# Mutating a minibinder against a Flavobacterium response regulator

The target, a response regulator from Flavobacterium or one domain of it, has this sequence: MNELRPIVLIDDDVDDIDMLIEAYKALPYKNELLTFHDSSEAYHYLTKNTVVPCLIISDMLMPKLTGLELYEKLRAFPGFKEYYIPFVFFSGAPVPPPTMGDNDLIMHYYFEKQCDFGELKKLLDTIIRQHSTVLEQ

The starting design is a helical minibinder of 85 residues: SDKAKLKALLKEIEKVIKDTEKEVKKSGNKQLKKNFDRIVAFYEKQARGMKKKGISAKSQIVVHKLIKSFFDALFAKVKKYNAAQ

In silico complex, binder last:
């Protein structure tokens, strides 16, 4: 029985997604990757299927639905909020520091996109480790 | 309309930026200044990106509300710091 839930990557830029896929392959994780270039397609897939991801990584600015709009729509979907799925945003700009200890801030998960493969791999590893209980330490 | 709502929101953001900058300068606190500068950089990059990608006024409102919340939080924090001197 496969207990690993998939990781979802959403970005309208094909080159960015391809680089993320290669970075993920260089890491030791076994989770399936589900990739989307269209935020509306991602929304429909995630709300129609019984597959529950363990992590969603989304670009911030996309046509049709921005990453934030996608997050808000998914959070409002009854079945989705019950799974407490981490949602992480990539930004093309320096991310504001997490200066707020507010209870309602899932938005602590903004990360700056990296052009360097090694830095992207390290960033992806950090994100997965922060949002996964893959191994007991 | 969404365009009118966006215009009003942008005016609110301009005001909170000015008010926050004033309080940050008053504070003399280098970390608060650094936080302010990072939020401004984030705001400017998102604004340019939304223009470049042709993001609708409705979608821009959602993003700008997030940005405003960052400035609001910093403003409250700096005001509290300044009151405690």

The site on the target consists mostly of loops. One stretch runs from D59 through M60 and L61 toward T66, followed by the helical residues L68 and E69. Another, rich in proline, runs from G92 to T99. Nearby lie I106 and M107 in a helix and Y110 in a strand.

All structures and binding changes here come from a model's predictions of the interface, not from measurements. Each round mutates the best design so far, called the template.

## Round 1: A41M

A41M, in binder helix 2, is predicted to leave the hold on the target about as it was. The binder cannot be placed reliably with either alanine or methionine here, so there are no contacts to compare. The starting design remains the template.

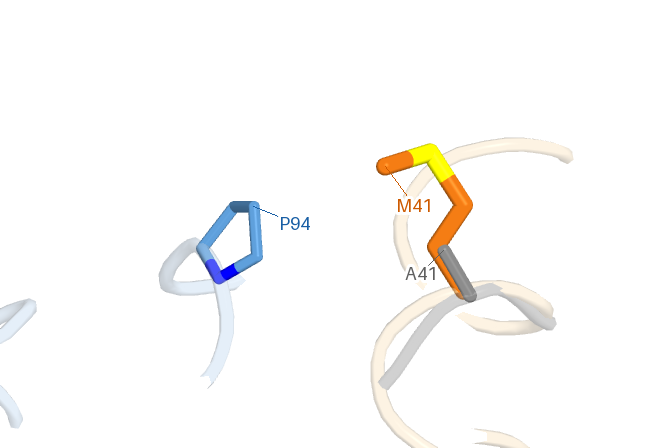
A41M is shown with target P94, with the old side chain in gray, the new one in orange and the target residue in blue. Throughout, dashed lines are the polar contacts of just the one model drawn; the description keeps to bonds found in a majority of the models.

## Round 2: A73S

A73S, in helix 3, is classed as neutral for predicted affinity. Serine adds a hydroxyl to a small side chain, but the binder still has no dependable position on the target. The mutation is dropped.

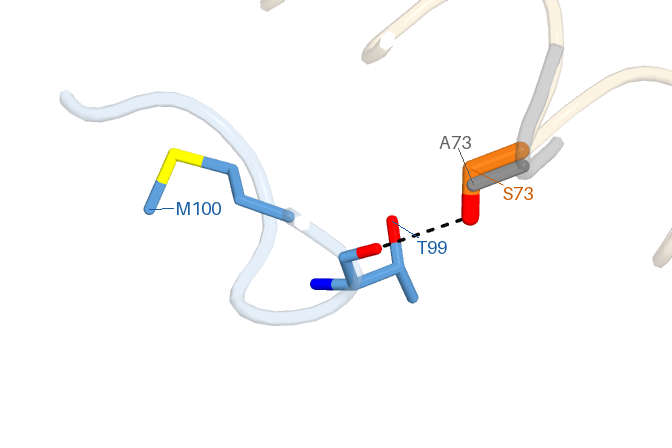
A73S is shown with target T99 and M100.

## Round 3: L66W

L66W, in helix 3, appears to improve modelled binding. With leucine the binder's placement is uncertain, whereas tryptophan settles against target M60, L68 and Y110. Its broad ring probably spans this hydrophobic patch in a way that leucine cannot, giving the binder an anchor. This variant becomes the template.

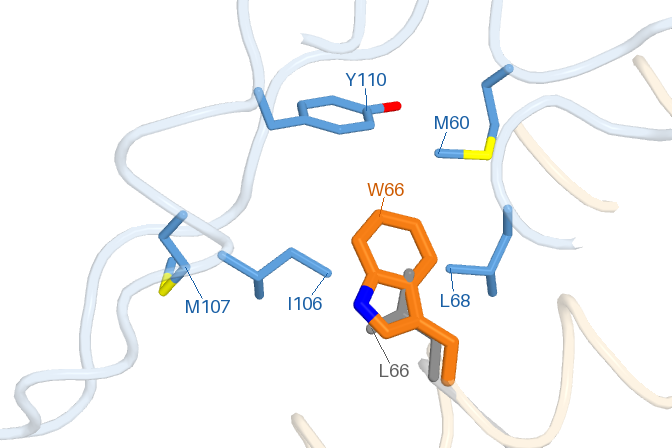
L66W is shown with target M60, L68, I106, M107 and Y110.

## Round 4: K45Y and Q46M

If K45Y and Q46M are engineered into helix 2, the target is expected to find the binder a tighter partner. Both old residues touch target A93, while K45 hydrogen-bonds to the backbone of target G92 and Q46 to target Y110. In their place, Y45 lies against target L61, G92 and A93, and M46 against target M60 and L61. Binder I55 also gains target T66, and binder W66 gains target M107.

Covering nonpolar surface seems to be worth more here than the lost hydrogen bonds, although neither mutation can be credited alone. Both are carried forward.

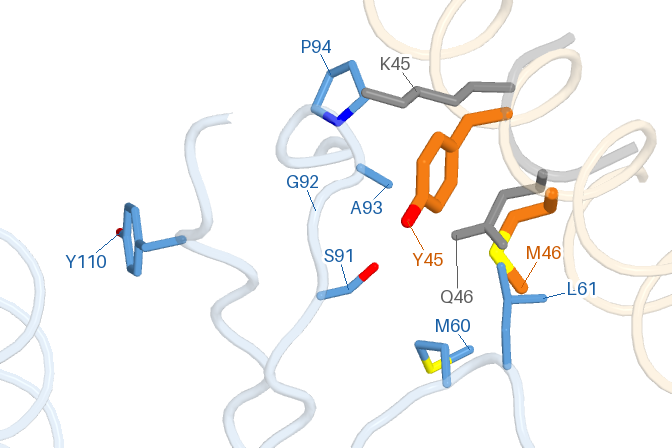
K45Y and Q46M are shown with target M60, L61, S91, G92, A93, P94 and Y110.

## Round 5: M50Y

The prediction for M50Y, in helix 2, amounts to a neutral change. Methionine only grazes target L61, and tyrosine meets it more fully. However, binder K53 stops packing against that leucine and binder I55 loses target T66, so the gain and losses may cancel. The template keeps M50.

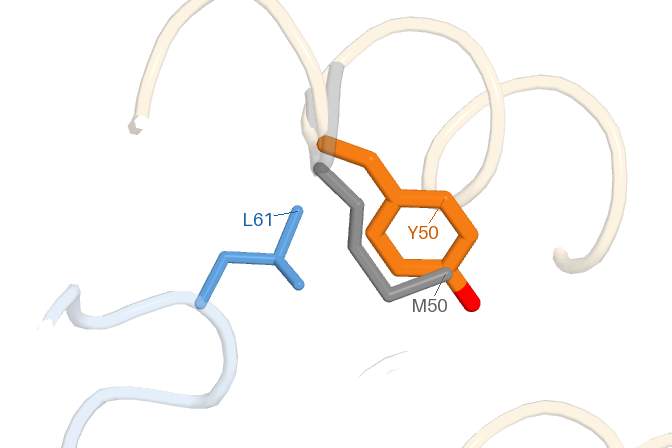
M50Y is shown with target L61.

## Round 6: G49L

G49L, in helix 2, leaves the predicted hold on the target far looser than the template's. Glycine brushes target L61, whereas leucine presses against it and the binder shifts. Binder R38, F42 and Y45 pick up target V95, P97 and P94, respectively, while binder I55 loses target T66. The helix probably lies too close to the target here to admit a bulky side chain. G49 stays.

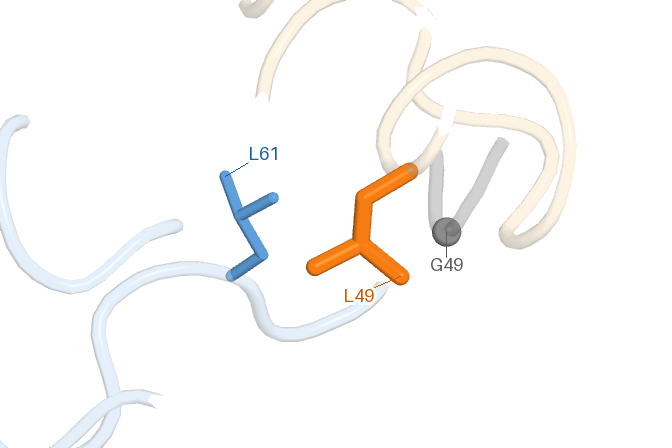
G49L is shown with target L61.

## Round 7: Y45F and V62I

The double mutant with Y45F in helix 2 and V62I in helix 3 is computed to be affinity-neutral. Phenylalanine keeps the tyrosine's contacts with target G92 and A93 but loses L61. Isoleucine keeps the valine's contact with target E69 but loses L68, and binder W66 gains target L105. The tyrosine hydroxyl may be dispensable, though one mutation could mask the other. Neither is adopted.

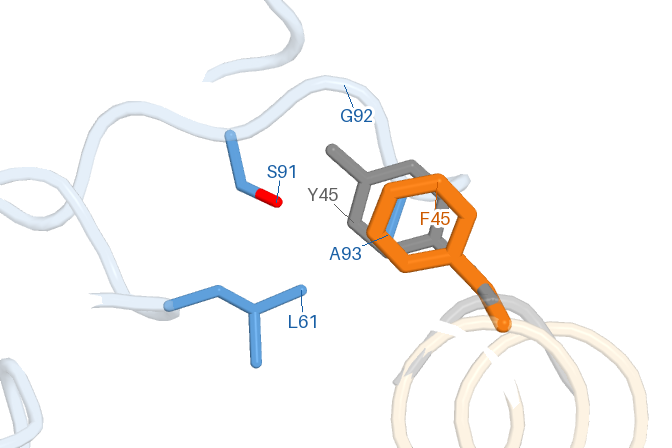
Y45F is shown with target L61, S91, G92 and A93.

## Round 8: F42I

F42I, in helix 2, appears to improve predicted binding greatly. Phenylalanine rests on target A93 and P96, and isoleucine keeps both while adding P94. Binder R38 also reaches target P94, binder K53 forms a salt bridge with target D59, and binder W66 trades target M107 for P96.

The compact, branched side chain plausibly fits the proline-rich loop better, letting its neighbors settle as well. F42I joins the template.

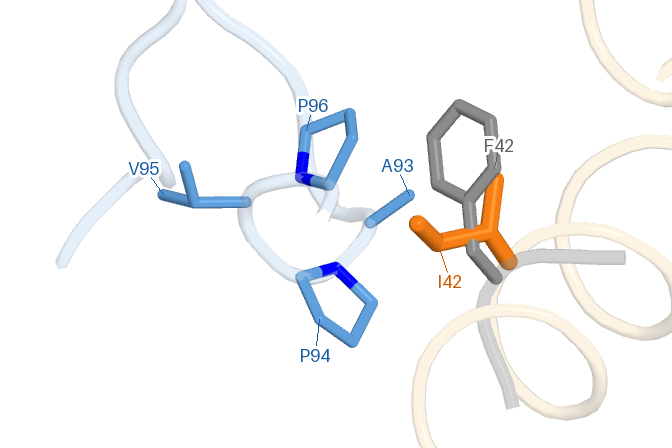
F42I is shown with target A93, P94, V95 and P96.

## Round 9: I42F and W66V

With I42F in helix 2 and W66V in helix 3, the binder is predicted to be a far looser partner. It shifts on the target, and position 42 exchanges target A93 and P94 for M60, V95 and Y110 while keeping P96. Where tryptophan touches target M60, L68, P96, I106 and Y110, valine reaches only L68. The salt bridge from binder K53 to target D59 also breaks.

Undoing the previous gain and shrinking the anchor probably both contribute. The template is unchanged.

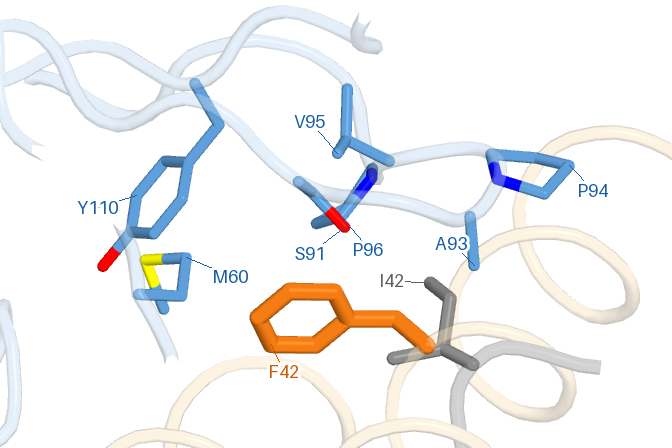
I42F is shown with target M60, S91, A93, P94, V95, P96 and Y110.

## Round 10: Y45L

Y45L, in helix 2, is a predicted setback. The template's tyrosine lies against target G92 and A93, but leucine only skims A93 and P94. Binder R38 loses target P94, and new contacts from binder M46 and V63 do not compensate. Glycine and alanine leave the target backbone accessible, and a flat ring probably covers it better than a forked side chain. Y45 stays.

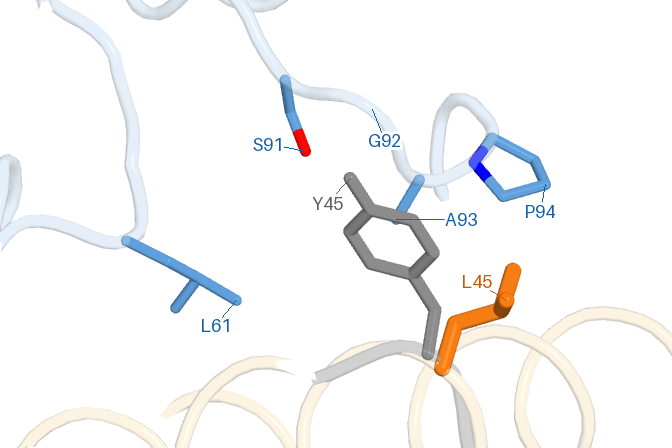
Y45L is shown with target L61, S91, G92, A93 and P94.

## Round 11: Y45Q

Y45Q leaves the modelled hold on the target far looser. Glutamine keeps target A93 but gives up G92. Binder R38 loses target P94 and its hydrogen bond to the backbone of target V95, and binder I55 loses target L61, although binder M46 gains target A93 and Y110. A flexible, polar amide with no evident bonding partner seems a poor substitute for the ring. The mutation is discarded.

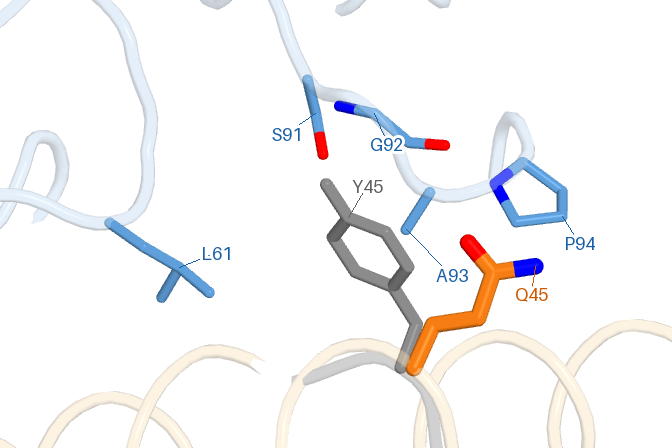
Y45Q is shown with target L61, S91, G92, A93 and P94.

## Round 12: I39P and V62I

The mutant combining I39P in helix 2 with V62I in helix 3 is predicted to be strongly affinity-reducing. In the template, I39 touches target P97 and V62 touches target E69, but the mutant cannot be positioned with confidence. Proline lacks the backbone NH that helical hydrogen bonding needs, making it the likelier cause, especially as V62I is part of a neutral pair in round 7. Neither is kept.

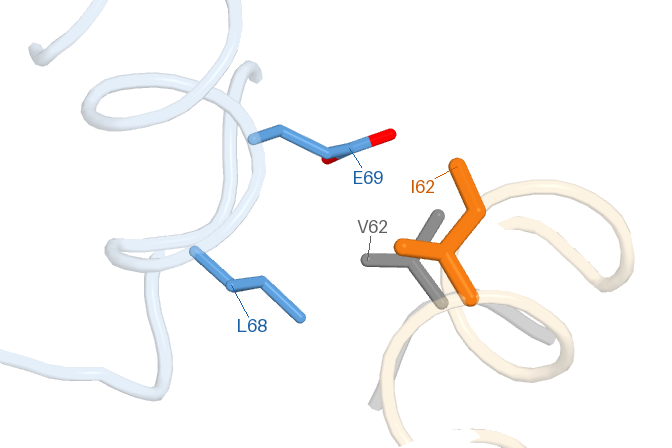
V62I is shown with target L68 and E69.

## Round 13: F70K

F70K, in helix 3, appears to impair computed binding severely. Phenylalanine sits against target P96 and M107. Lysine keeps M107, loses P96 and forms a salt bridge with target D104. The binder moves, so that its N35 leaves target P97 and its R38 exchanges target P94 and V95 for P98 and Y110. The new charge pair apparently cannot repay the lost nonpolar packing. The template retains F70.

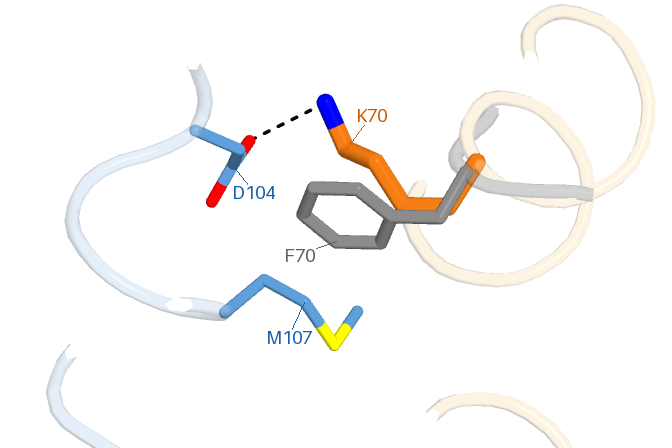
F70K is shown with target D104 and M107, with the old binder laid onto the new pose.

## Round 14: N35D and W66F

If N35D is built into helix 2 and W66F into helix 3, the target is expected to find a much looser partner. Aspartate touches target P97 just as asparagine does. Phenylalanine keeps target L68 and I106 but loses the tryptophan's contacts with M60, P96 and Y110. The contacts point toward the smaller ring, though this round alone cannot separate the mutations. The pair is set aside.

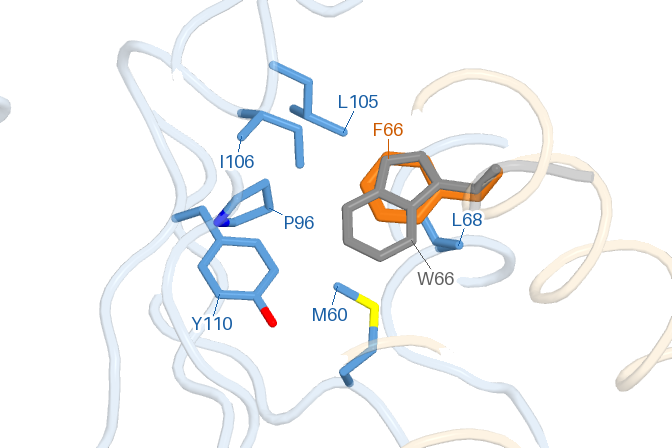
W66F is shown with target M60, L68, P96, L105, I106 and Y110.

## Round 15: R38S and V63I

Together, R38S in helix 2 and V63I in helix 3 are a large predicted setback. Arginine lies along target P94 and hydrogen-bonds to the backbone of target V95, whereas serine makes only a glancing contact with target P97. Isoleucine keeps the valine's contact with target T66 and adds L68, which binder V62 now touches too. Losing the arginine's reach is the likelier explanation, but crowding at position 63 cannot be excluded. The template stands.

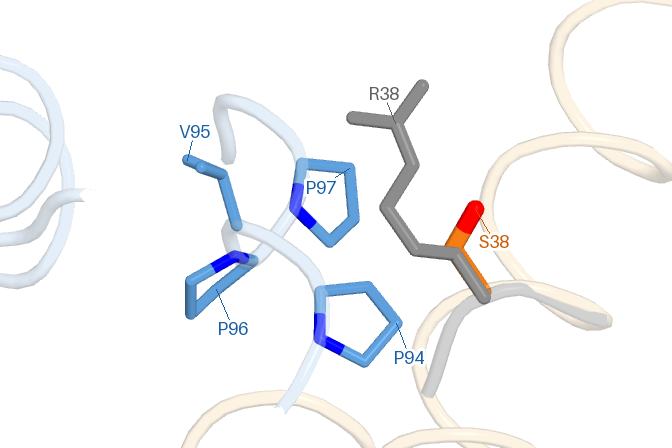
R38S is shown with target P94, V95, P96 and P97.

## Round 16: Y45A

Y45A, in helix 2, is classed as reducing predicted affinity. Alanine still touches target A93 but no longer G92. Binder R38 loses target P94, and binder I55 loses target L61 and T66. As with leucine and glutamine, removing the ring seems to unsettle other contacts. Alanine costs less than glutamine, suggesting that polarity adds a penalty of its own. Y45 is retained.

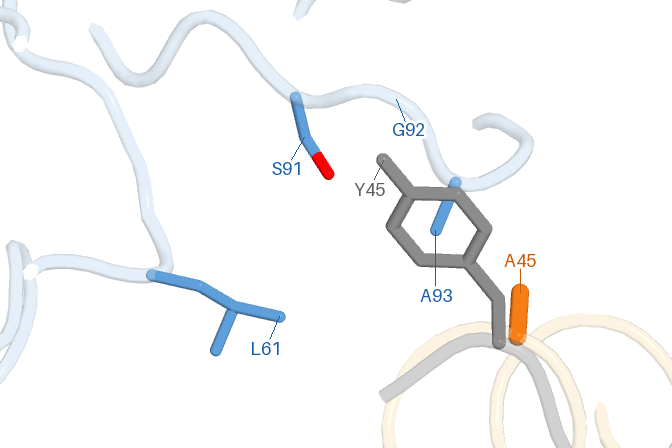
Y45A is shown with target L61, S91, G92 and A93.

## Round 17: N35D

N35D alone appears to have essentially no effect on modelled binding. Both residues rest against target P97 from helix 2, and their similar shapes may matter more there than the difference in charge. The template keeps N35.

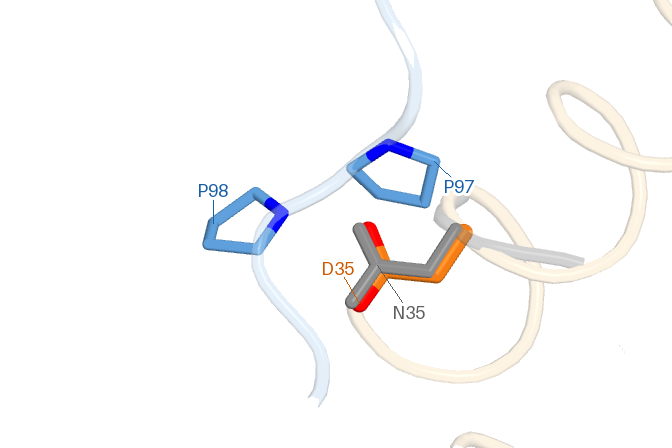
N35D is shown with target P97 and P98.

## Round 18: W66F

With W66F alone in helix 3, the binder is expected to be a looser partner. Phenylalanine retains target L68 and I106 and gains N103 and M107, but again loses M60, P96 and Y110. Tryptophan's larger ring probably bridges the patch better. The loss is smaller than in round 14, so N35D may carry a cost once the anchor is weakened, though its own contact does not explain why. W66 stays.

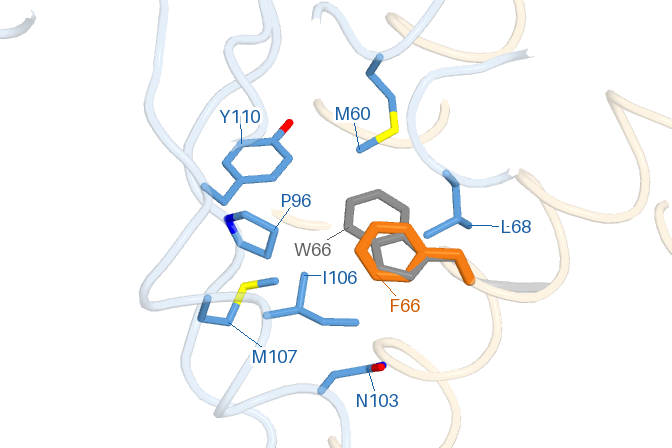
W66F is shown with target M60, L68, P96, N103, I106, M107 and Y110.

## The final design

The best design is the template from round 8, carrying F42I, K45Y, Q46M and L66W. It is predicted to bind far better than the starting design, and its interface is modelled with confidence.

Its sequence is: SDKAKLKALLKEIEKVIKDTEKEVKKSGNKQLKKNFDRIVAIYEYMARGMKKKGISAKSQIVVHKWIKSFFDALFAKVKKYNAAQ

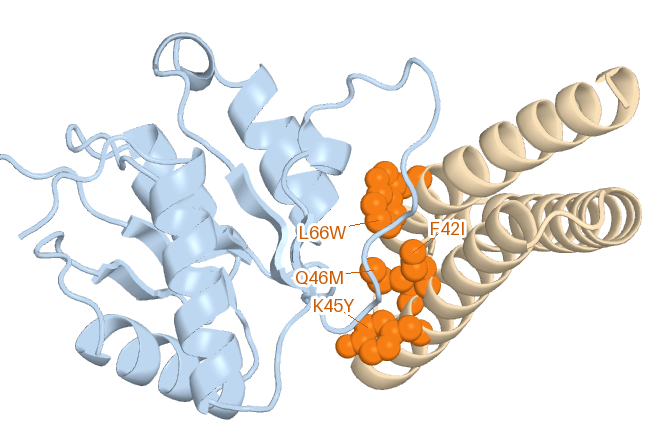
The final complex is shown with the target in pale blue, the binder in pale orange and the side chains that differ from the start as orange spheres.

## What this target wants from a binder

The predictions favor a largely nonpolar face built from two helices. On helix 3, tryptophan at position 66 is the apparent anchor, spanning target M60, L68, P96, I106 and Y110, and both leucine and phenylalanine do less well. Beside it, binder F70 covers target P96 and M107.

On helix 2, the predictions favor compact, branched isoleucine at position 42 against the proline-rich loop, and an aromatic ring at 45 over target G92 and A93. Methionine at 46 meets target M60 and L61, though its contribution is never isolated. Glycine at 49 seems to leave the room that target L61 needs.

Polar contacts surround this core. Binder R38 bonds to the backbone of target V95, binder K53 pairs with target D12 and D59, and binder S59 bonds to target E69. These look worth preserving, although only R38 is mutated, and never alone.

The predictions argue against bulk at 49, phenylalanine at 42, loss of the ring at 45, a smaller residue at 66 and lysine at 70. With less certainty, they also disfavor proline within helix 2 and a short side chain at 38. A new contact, even a salt bridge, does not by itself signal better predicted binding, particularly when the binder must move to make it.